# Questions at a Tryptophan: A Nanobody Meets a Thioesterase

What do you do with a tryptophan that sits out on a protein's surface, wide, flat and greasy, with room around it? The target here, a thioesterase from Flavobacteriales, offers exactly that on a helix. Beside it run strands carrying a mix of charged, polar and greasy side chains. Our binder is a nanobody of 125 residues, and both chains are numbered sequentially from their first residue.

Target sequence: MSFVYHANYVKYFEMGRISWLRNLGFSYKEMEEQGILLPVIELKINFRQSARFDDELTLLTKLIKKPSYTIEFKYEIFKKEEIITFGYTKLIFIKSSNNKPIRCPLNILEAINLEP

Starting design: QVQLVESGGGSVQAGGSLRLSCAASGSDYIIWYRGWFRQAPGKEREGVAALISRRGNTYYADSVKGRFTVSLDNAKNTVYLQMNSLKPEDTALYYCAASEWNVNNPGPPPGVKYWGQGTQVTVSA

Computed backbone of the complex, before any changes:
Amino acid sequence: MSFVYHANYVKYFEMGRISWLRNLGFSYKEMEEQGILLPVIELKINFRQSARFDDELTLLTKLIKKPSYTIEFKYEIFKKEEIITFGYTKLIFIKSSNNKPIRCPLNILEAINLEP
Amino acid sequence: QVQLVESGGGSVQAGGSLRLSCAASGSDYIIWYRGWFRQAPGKEREGVAALISRRGNTYYADSVKGRFTVSLDNAKNTVYLQMNSLKPEDTALYYCAASEWNVNNPGPPPGVKYWGQGTQVTVSA
């Protein structure tokens, strides 16, 4: 396949938010092992240009606002200096033992507040 | 919206030192990238040094490694560039830059959203 299939951008967004959490010091895997799940409940994607699988792409991930029961991310994907796709996800914190929503863990909130 | 104010530029003799400061204000967002760029007359703007992630990862251009150090004072929301062993080729307008976007690659991100006005550094032979 010479072009990136549209659904593959969803996987790129996931890689971005996993990296975002890891850069705050939180392993997504360790959160799941501690019984905290973070499923996507909203997804928006806008395609500006196509890309090939061999293209080098840069993924940017940004937190939109302070998390509550949900956490919201924006994404931009660049080929060199040109934006080719942008998107949005909303995720919800779920306790795996009972599948009920929970608030964003306090240690994550504290890590967010340590930046300006 | 983030506002960036640079200070600390000036003229020094080769071998001297300067410390640039960049104070940030007005942010409701996490700032992941804080860096310094420079532009000499007739040349393209180039990345000099940056704090790339909250875990302390840094970037330095090859031309400044070992001479320049970037650091952050969280209490003052200020990033610094300590410039030692300055050379005439370091003469340039130095810009502070910031981005709230997390980048999964080293180096300056595309689409840096916030720039300071620049502070002149002049190094005489």

The exposed tryptophan is the target's W20. In the starting model, the binder's I30, W32 and N102 all touch it. The binder's W101 lies across the strands, against the target's L60, T61, K62, K74, Y75 and E76, while its P110 reaches T58, F78 and E81. Keep one caution in mind: these structures and rankings come from computation, and no experiment stands behind them.

We change the binder, compare each mutant with the best design so far, which I call the reference, and ask what happened. Try to answer before I do.

## 1. P110->S

Does predicted binding rise after P110->S, a mutation in CDR3? No, it falls. In the reference, P110 packs against the target's T58, F78 and E81. For S110 the model offers no placement we can trust, so the new contacts remain unknown. Serine is smaller and more polar than proline, so it probably gives F78 less greasy surface to rest on. P110 stays.

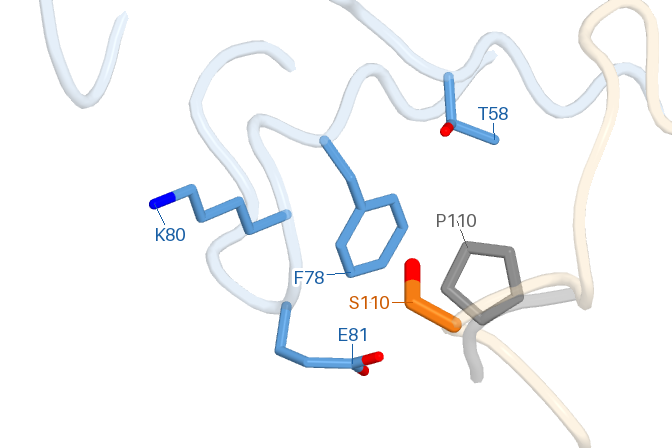
Close-up of P110->S, with the old side chain in gray, the new one in orange and the target's T58, F78, K80 and E81 in blue. Only one of the repeated predictions is pictured each time, with dashes for its possible hydrogen bonds; the text counts only contacts that most of the models share.

## 2. V103->T

Does V103->T leave the binder holding the target better or worse than the reference, by prediction? Better. V103, in CDR3, packs on the target's L60. T103 keeps that contact, and its side chain adds a hydrogen bond to the backbone of L59. Threonine is about valine's size but carries a hydroxyl, which likely explains the gain: the packing survives and a polar contact joins it. T103 goes into the reference.

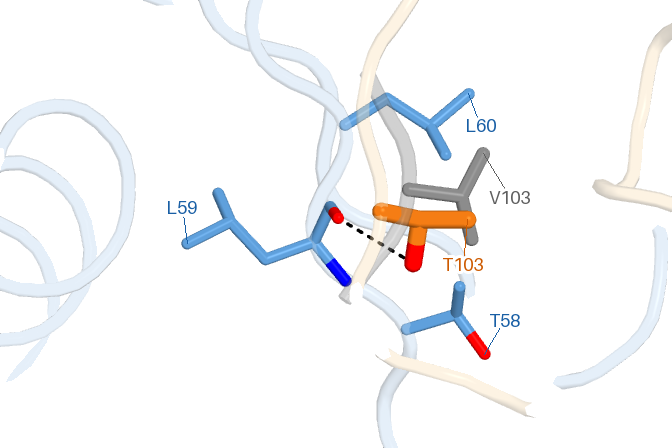
Close-up of V103->T beside the target's T58, L59 and L60.

## 3. T103->Y

Same position, larger side chain: is predicted binding preserved in the T103->Y mutant? Yes, essentially preserved. Y103 still packs on the target's L60 and now reaches T58 too, but the hydrogen bond to the L59 backbone is gone. Perhaps the tyrosine's extra surface pays for the lost bond. A tie displaces nothing, so T103 remains.

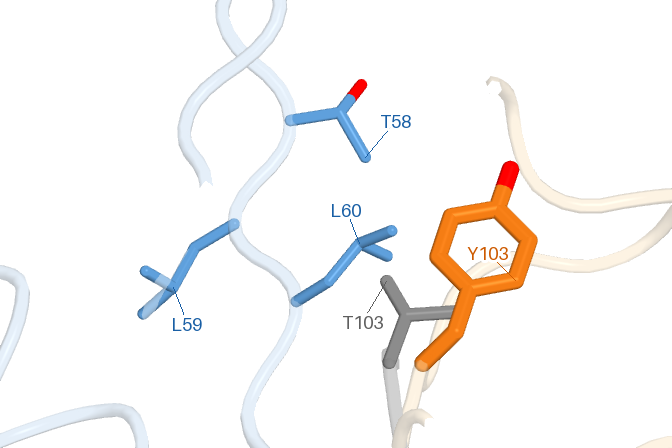
Close-up of T103->Y beside the target's T58, L59 and L60.

## 4. N105->D

Does N105->D, also in CDR3, raise predicted binding? It doesn't; it lowers it by a wide margin. In the reference, N105 hydrogen-bonds to the target's T58. The mutant has no reliable modelled pose, so we can't say what D105 touches. Asparagine and aspartate are nearly the same size, which makes the new negative charge the likely culprit. N105 stays.

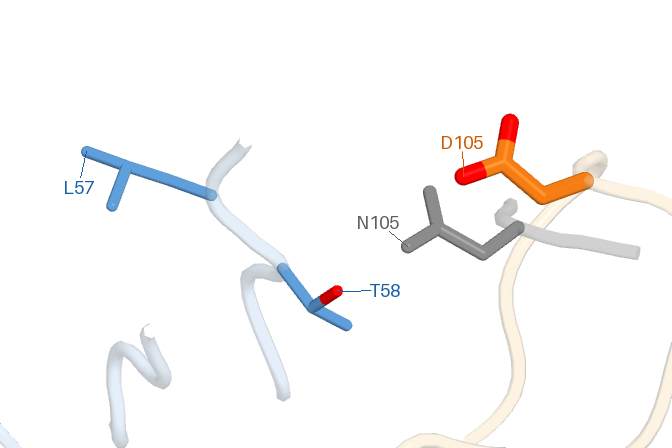
Close-up of N105->D, with the mutant laid onto the earlier design's pose, beside the target's L57 and T58.

## 5. W32->Y, R54->S, R55->S

Now three mutations at once, one in CDR1 and two in CDR2. Which better describes the W32->Y, R54->S, R55->S mutant: a stronger predicted binder than the reference, or a weaker one? A much weaker one. In the reference, W32 packs on the target's W20, N23 and L24. R54 only grazes N23, L24 and A111, and R55 makes no lasting contact. The mutant's pose is too uncertain to read. W32 has the most contact to lose, yet this mutant can't separate the three changes. All are dropped.

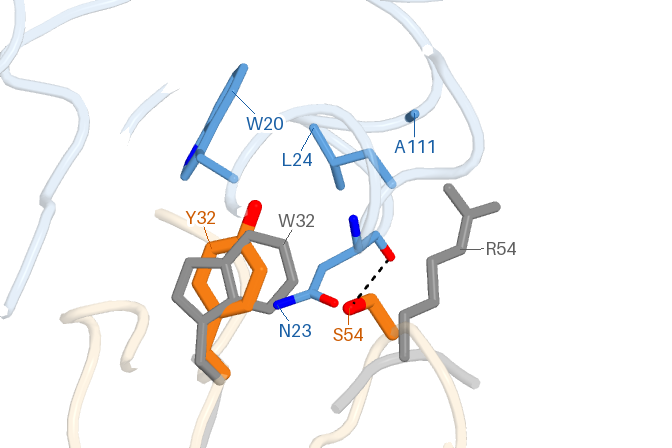
Close-up of W32->Y and R54->S beside the target's W20, N23, L24 and A111.

## 6. Y29->S, W32->Y, N104->Y

What is your best estimate: does combining Y29->S, W32->Y and N104->Y strengthen, weaken or preserve binding? It weakens it, by this estimate, and severely. Y29, in CDR1, packs on the target's K65, K66 and I112 and hydrogen-bonds to the K66 backbone. W32 covers W20, N23 and L24, and N104, in CDR3, hydrogen-bonds to S19 and N23. Again the model commits to no dependable arrangement. W32->Y has now appeared in two poor mutants, but never alone, so suspicion is all we have. The reference is unchanged.

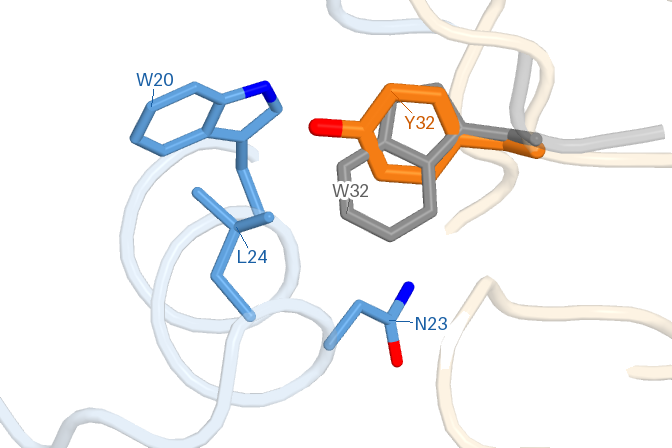
Close-up of W32->Y beside the target's W20, N23 and L24.

## 7. N102->Y, P110->R, K113->D

Does predicted binding rise when N102->Y, P110->R and K113->D, all in CDR3, arrive together? Yes, it rises. N102 already touches the target's W20, hydrogen-bonds to N23 and pairs backbone to backbone with T61. Y102 keeps all three and adds contact with S19. P110 gives up its packing on T58 and F78, while R110 forms a salt bridge with E81 and hydrogen-bonds to the K80 backbone. At 113, a salt bridge from lysine to E76 becomes one from aspartate to K62. The new charges suit their partners, but the credit can't be divided. All three are carried forward.

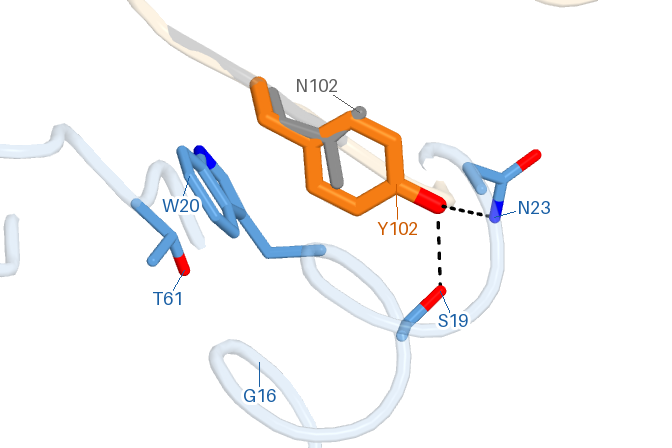
Close-up of N102->Y beside the target's G16, S19, W20, N23 and T61.

## 8. E100->S

Does E100->S, in CDR3, leave the binder better or worse than the reference, by prediction? Better. That may surprise you, because E100 packs on the target's K62, a positive residue. S100 hydrogen-bonds to K62 instead. One possible reading is that D113 already supplies K62 with a negative partner, leaving the glutamate's charge surplus. S100 joins the reference.

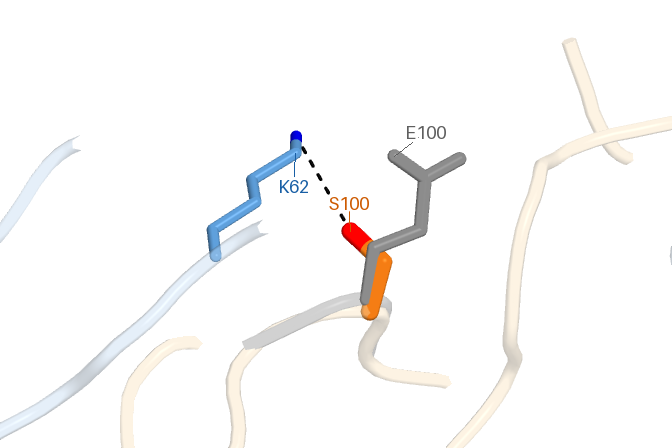
Close-up of E100->S beside the target's K62.

## 9. D28->G, Y29->E, G111->R

Is predicted binding preserved when D28->G and Y29->E in CDR1 meet G111->R in CDR3? Yes, essentially preserved. D28 has only a glancing touch on the target's L114, and G28 has no lasting contact. Y29 loses its packing on L63, K65, K66 and I112 and its bond to the K66 backbone, while E29 gains a salt bridge with K62. G111 merely brushes L60, whereas R111 packs on it and pairs with E76. Gains and losses may cancel, but the mutant doesn't show which mutation does what. None is kept.

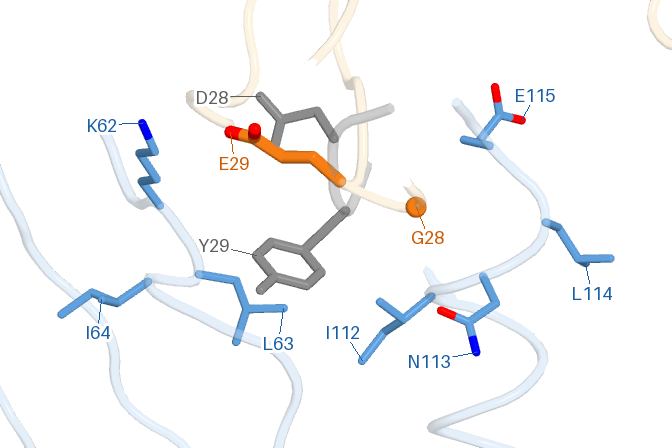
Close-up of Y29->E and D28->G beside the target's K62, L63, I64, I112, N113, L114 and E115.

## 10. P109->A, R110->K, G111->R

Do P109->A, R110->K and G111->R, three neighbors in CDR3, raise predicted binding together? They do. Position 109 has no lasting contact before or after. K110 keeps the salt bridge with the target's E81 and the hydrogen bond to the K80 backbone, and adds packing on T58 and F78. R111 pairs with E76 and packs on L60, E76 and F78, where glycine barely reached L60. Elsewhere, I31 now packs on P116, and N105 hydrogen-bonds to T58. Long positive side chains plausibly suit this acidic and greasy patch, though their shares can't be separated. All three enter the reference.

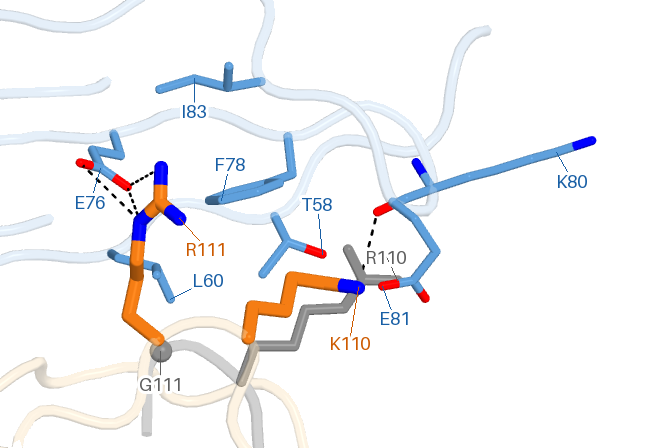
Close-up of R110->K and G111->R beside the target's T58, L60, E76, F78, K80, E81 and I83.

## 11. S100->V

Which better describes the S100->V mutant: a stronger predicted binder than the reference, or a weaker one? Neither; the two come out level. S100's hydrogen bond to the target's K62 gives way to V100's packing on the same residue. D113 loses its salt bridge with K62 and I31 its contact with P116, while R34 gains a salt bridge with E115 and D28 a backbone pairing there. It seems this position can meet K62 through either polarity or packing. S100 stays.

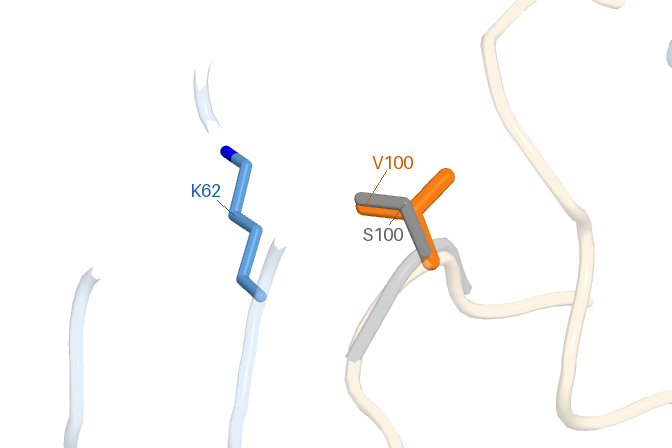
Close-up of S100->V beside the target's K62.

## 12. R55->Q

What is your best estimate for R55->Q, in CDR2: stronger, weaker or the same? The same, by this estimate. R55 packs on the target's N23, and Q55 does too. Arginine's positive charge therefore seems unnecessary here. R55 stays in the reference.

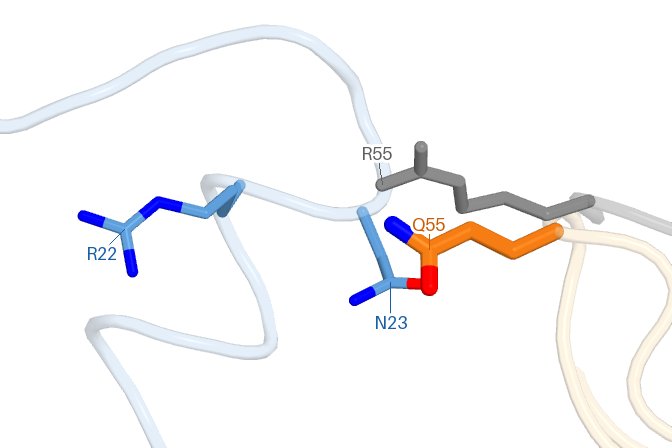
Close-up of R55->Q beside the target's R22 and N23.

## 13. K110->Q

Does predicted binding rise after K110->Q? No, it falls. K110 packs on the target's T58 and F78, hydrogen-bonds to the K80 backbone and pairs with E81. Q110 keeps no lasting contact. Around it, N105 loses T58 and R111 loses F78, while R54 picks up L114. Glutamine is polar but uncharged, so it can't form the salt bridge with E81, a likely part of the cost. K110 stays.

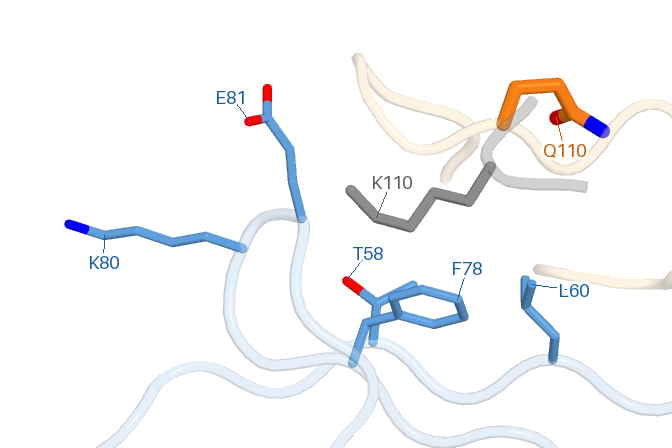
Close-up of K110->Q beside the target's T58, L60, F78, K80 and E81.

## 14. Y102->L

Does Y102->L leave the binder better or worse than the reference, by prediction? Neither; it looks about equal. Y102 loses its hydrogen bonds to the target's S19 and N23, yet L102 still packs on W20 and N23 and keeps the backbone pairing with T61. Next door, T103 lets go of L59 and L60 while N104 takes up L59; I31 also loses P116. Greasy contact with W20 may be enough at this position. Y102 stays.

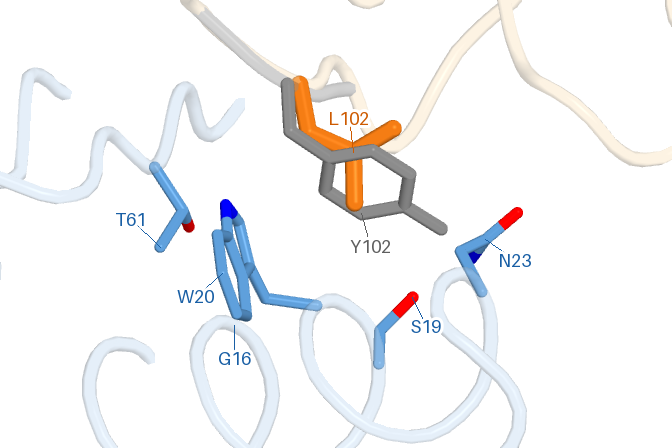
Close-up of Y102->L beside the target's G16, S19, W20, N23 and T61.

## 15. S27->F

Is predicted binding preserved in the S27->F mutant, changed in CDR1? Yes, essentially preserved. S27 just grazes the target's P116, and F27 just grazes E115. I31 loses its packing on P116 and R111 its packing on E76, without a visible penalty. A large aromatic ring seems to gain little where it finds so little to cover. S27 stays.

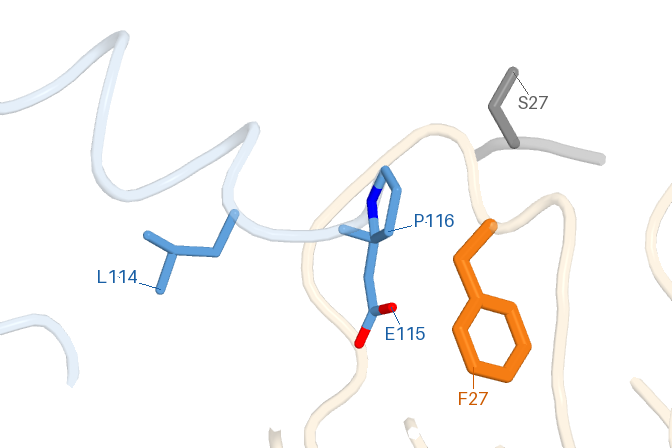
Close-up of S27->F beside the target's L114, E115 and P116.

## 16. Y29->K

Does Y29->K, in CDR1, raise predicted binding? It doesn't; it lowers it drastically. Y29 packs on the target's I64, K65 and K66, and K29 holds nothing steadily. N105 and K110 also lose T58, while P108 gains L60 and F78 and K110 bonds to the E81 backbone. Placing a lysine beside two target lysines likely invites repulsion. Y29 stays.

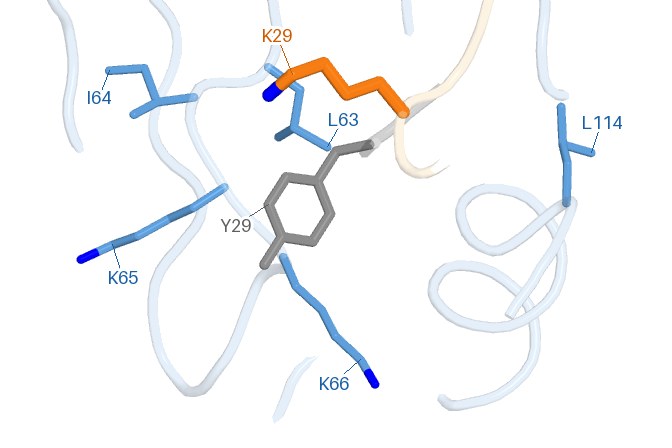
Close-up of Y29->K beside the target's L63, I64, K65, K66 and L114.

## What does this target want?

The best design overall is the reference formed at the tenth mutant. It carries E100->S, N102->Y, V103->T, P109->A, P110->K, G111->R and K113->D, and is predicted to be far better than the start.

Final design: QVQLVESGGGSVQAGGSLRLSCAASGSDYIIWYRGWFRQAPGKEREGVAALISRRGNTYYADSVKGRFTVSLDNAKNTVYLQMNSLKPEDTALYYCAASSWYTNNPGPAKRVDYWGQGTQVTVSA

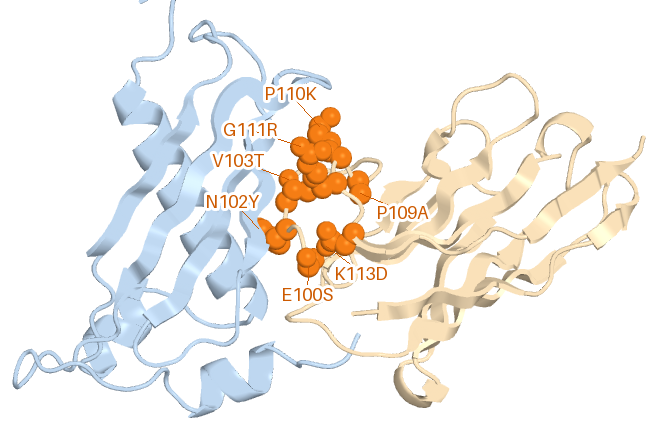
The whole final complex, with the target in pale blue, the binder in pale orange and the side chains that differ from the start as orange spheres.

So what do the predictions favor? Around the target's W20, they favor greasy contact from binder position 102, where tyrosine and leucine rank alike. W32 covers W20, N23 and L24; keeping it is prudent, though its replacement was never tried alone. W101 spans the strands from L60 to E76 and was never changed, so its importance is presumed from its contacts.

At 103, a small side chain that packs on L60 and also hydrogen-bonds is favored over valine, and tyrosine does equally well. At 105, keep the neutral asparagine facing T58 and avoid aspartate. At 110, lysine suits E81 and the greasy F78, while serine and glutamine each fall short in their own backgrounds. An arginine at 111 facing E76 and an aspartate at 113 facing K62 look sensible by charge, but both arrived in company, so their separate value is open.

At 100, serine is favored over glutamate, and valine matches it. At 29, keep tyrosine over I64, K65 and K66, and avoid lysine. Positions 27 and 55 tolerate the one change each was given alone. The broad lesson is to match charge to charge, cover the greasy surface, and check every long side chain for a partner of the opposite sign.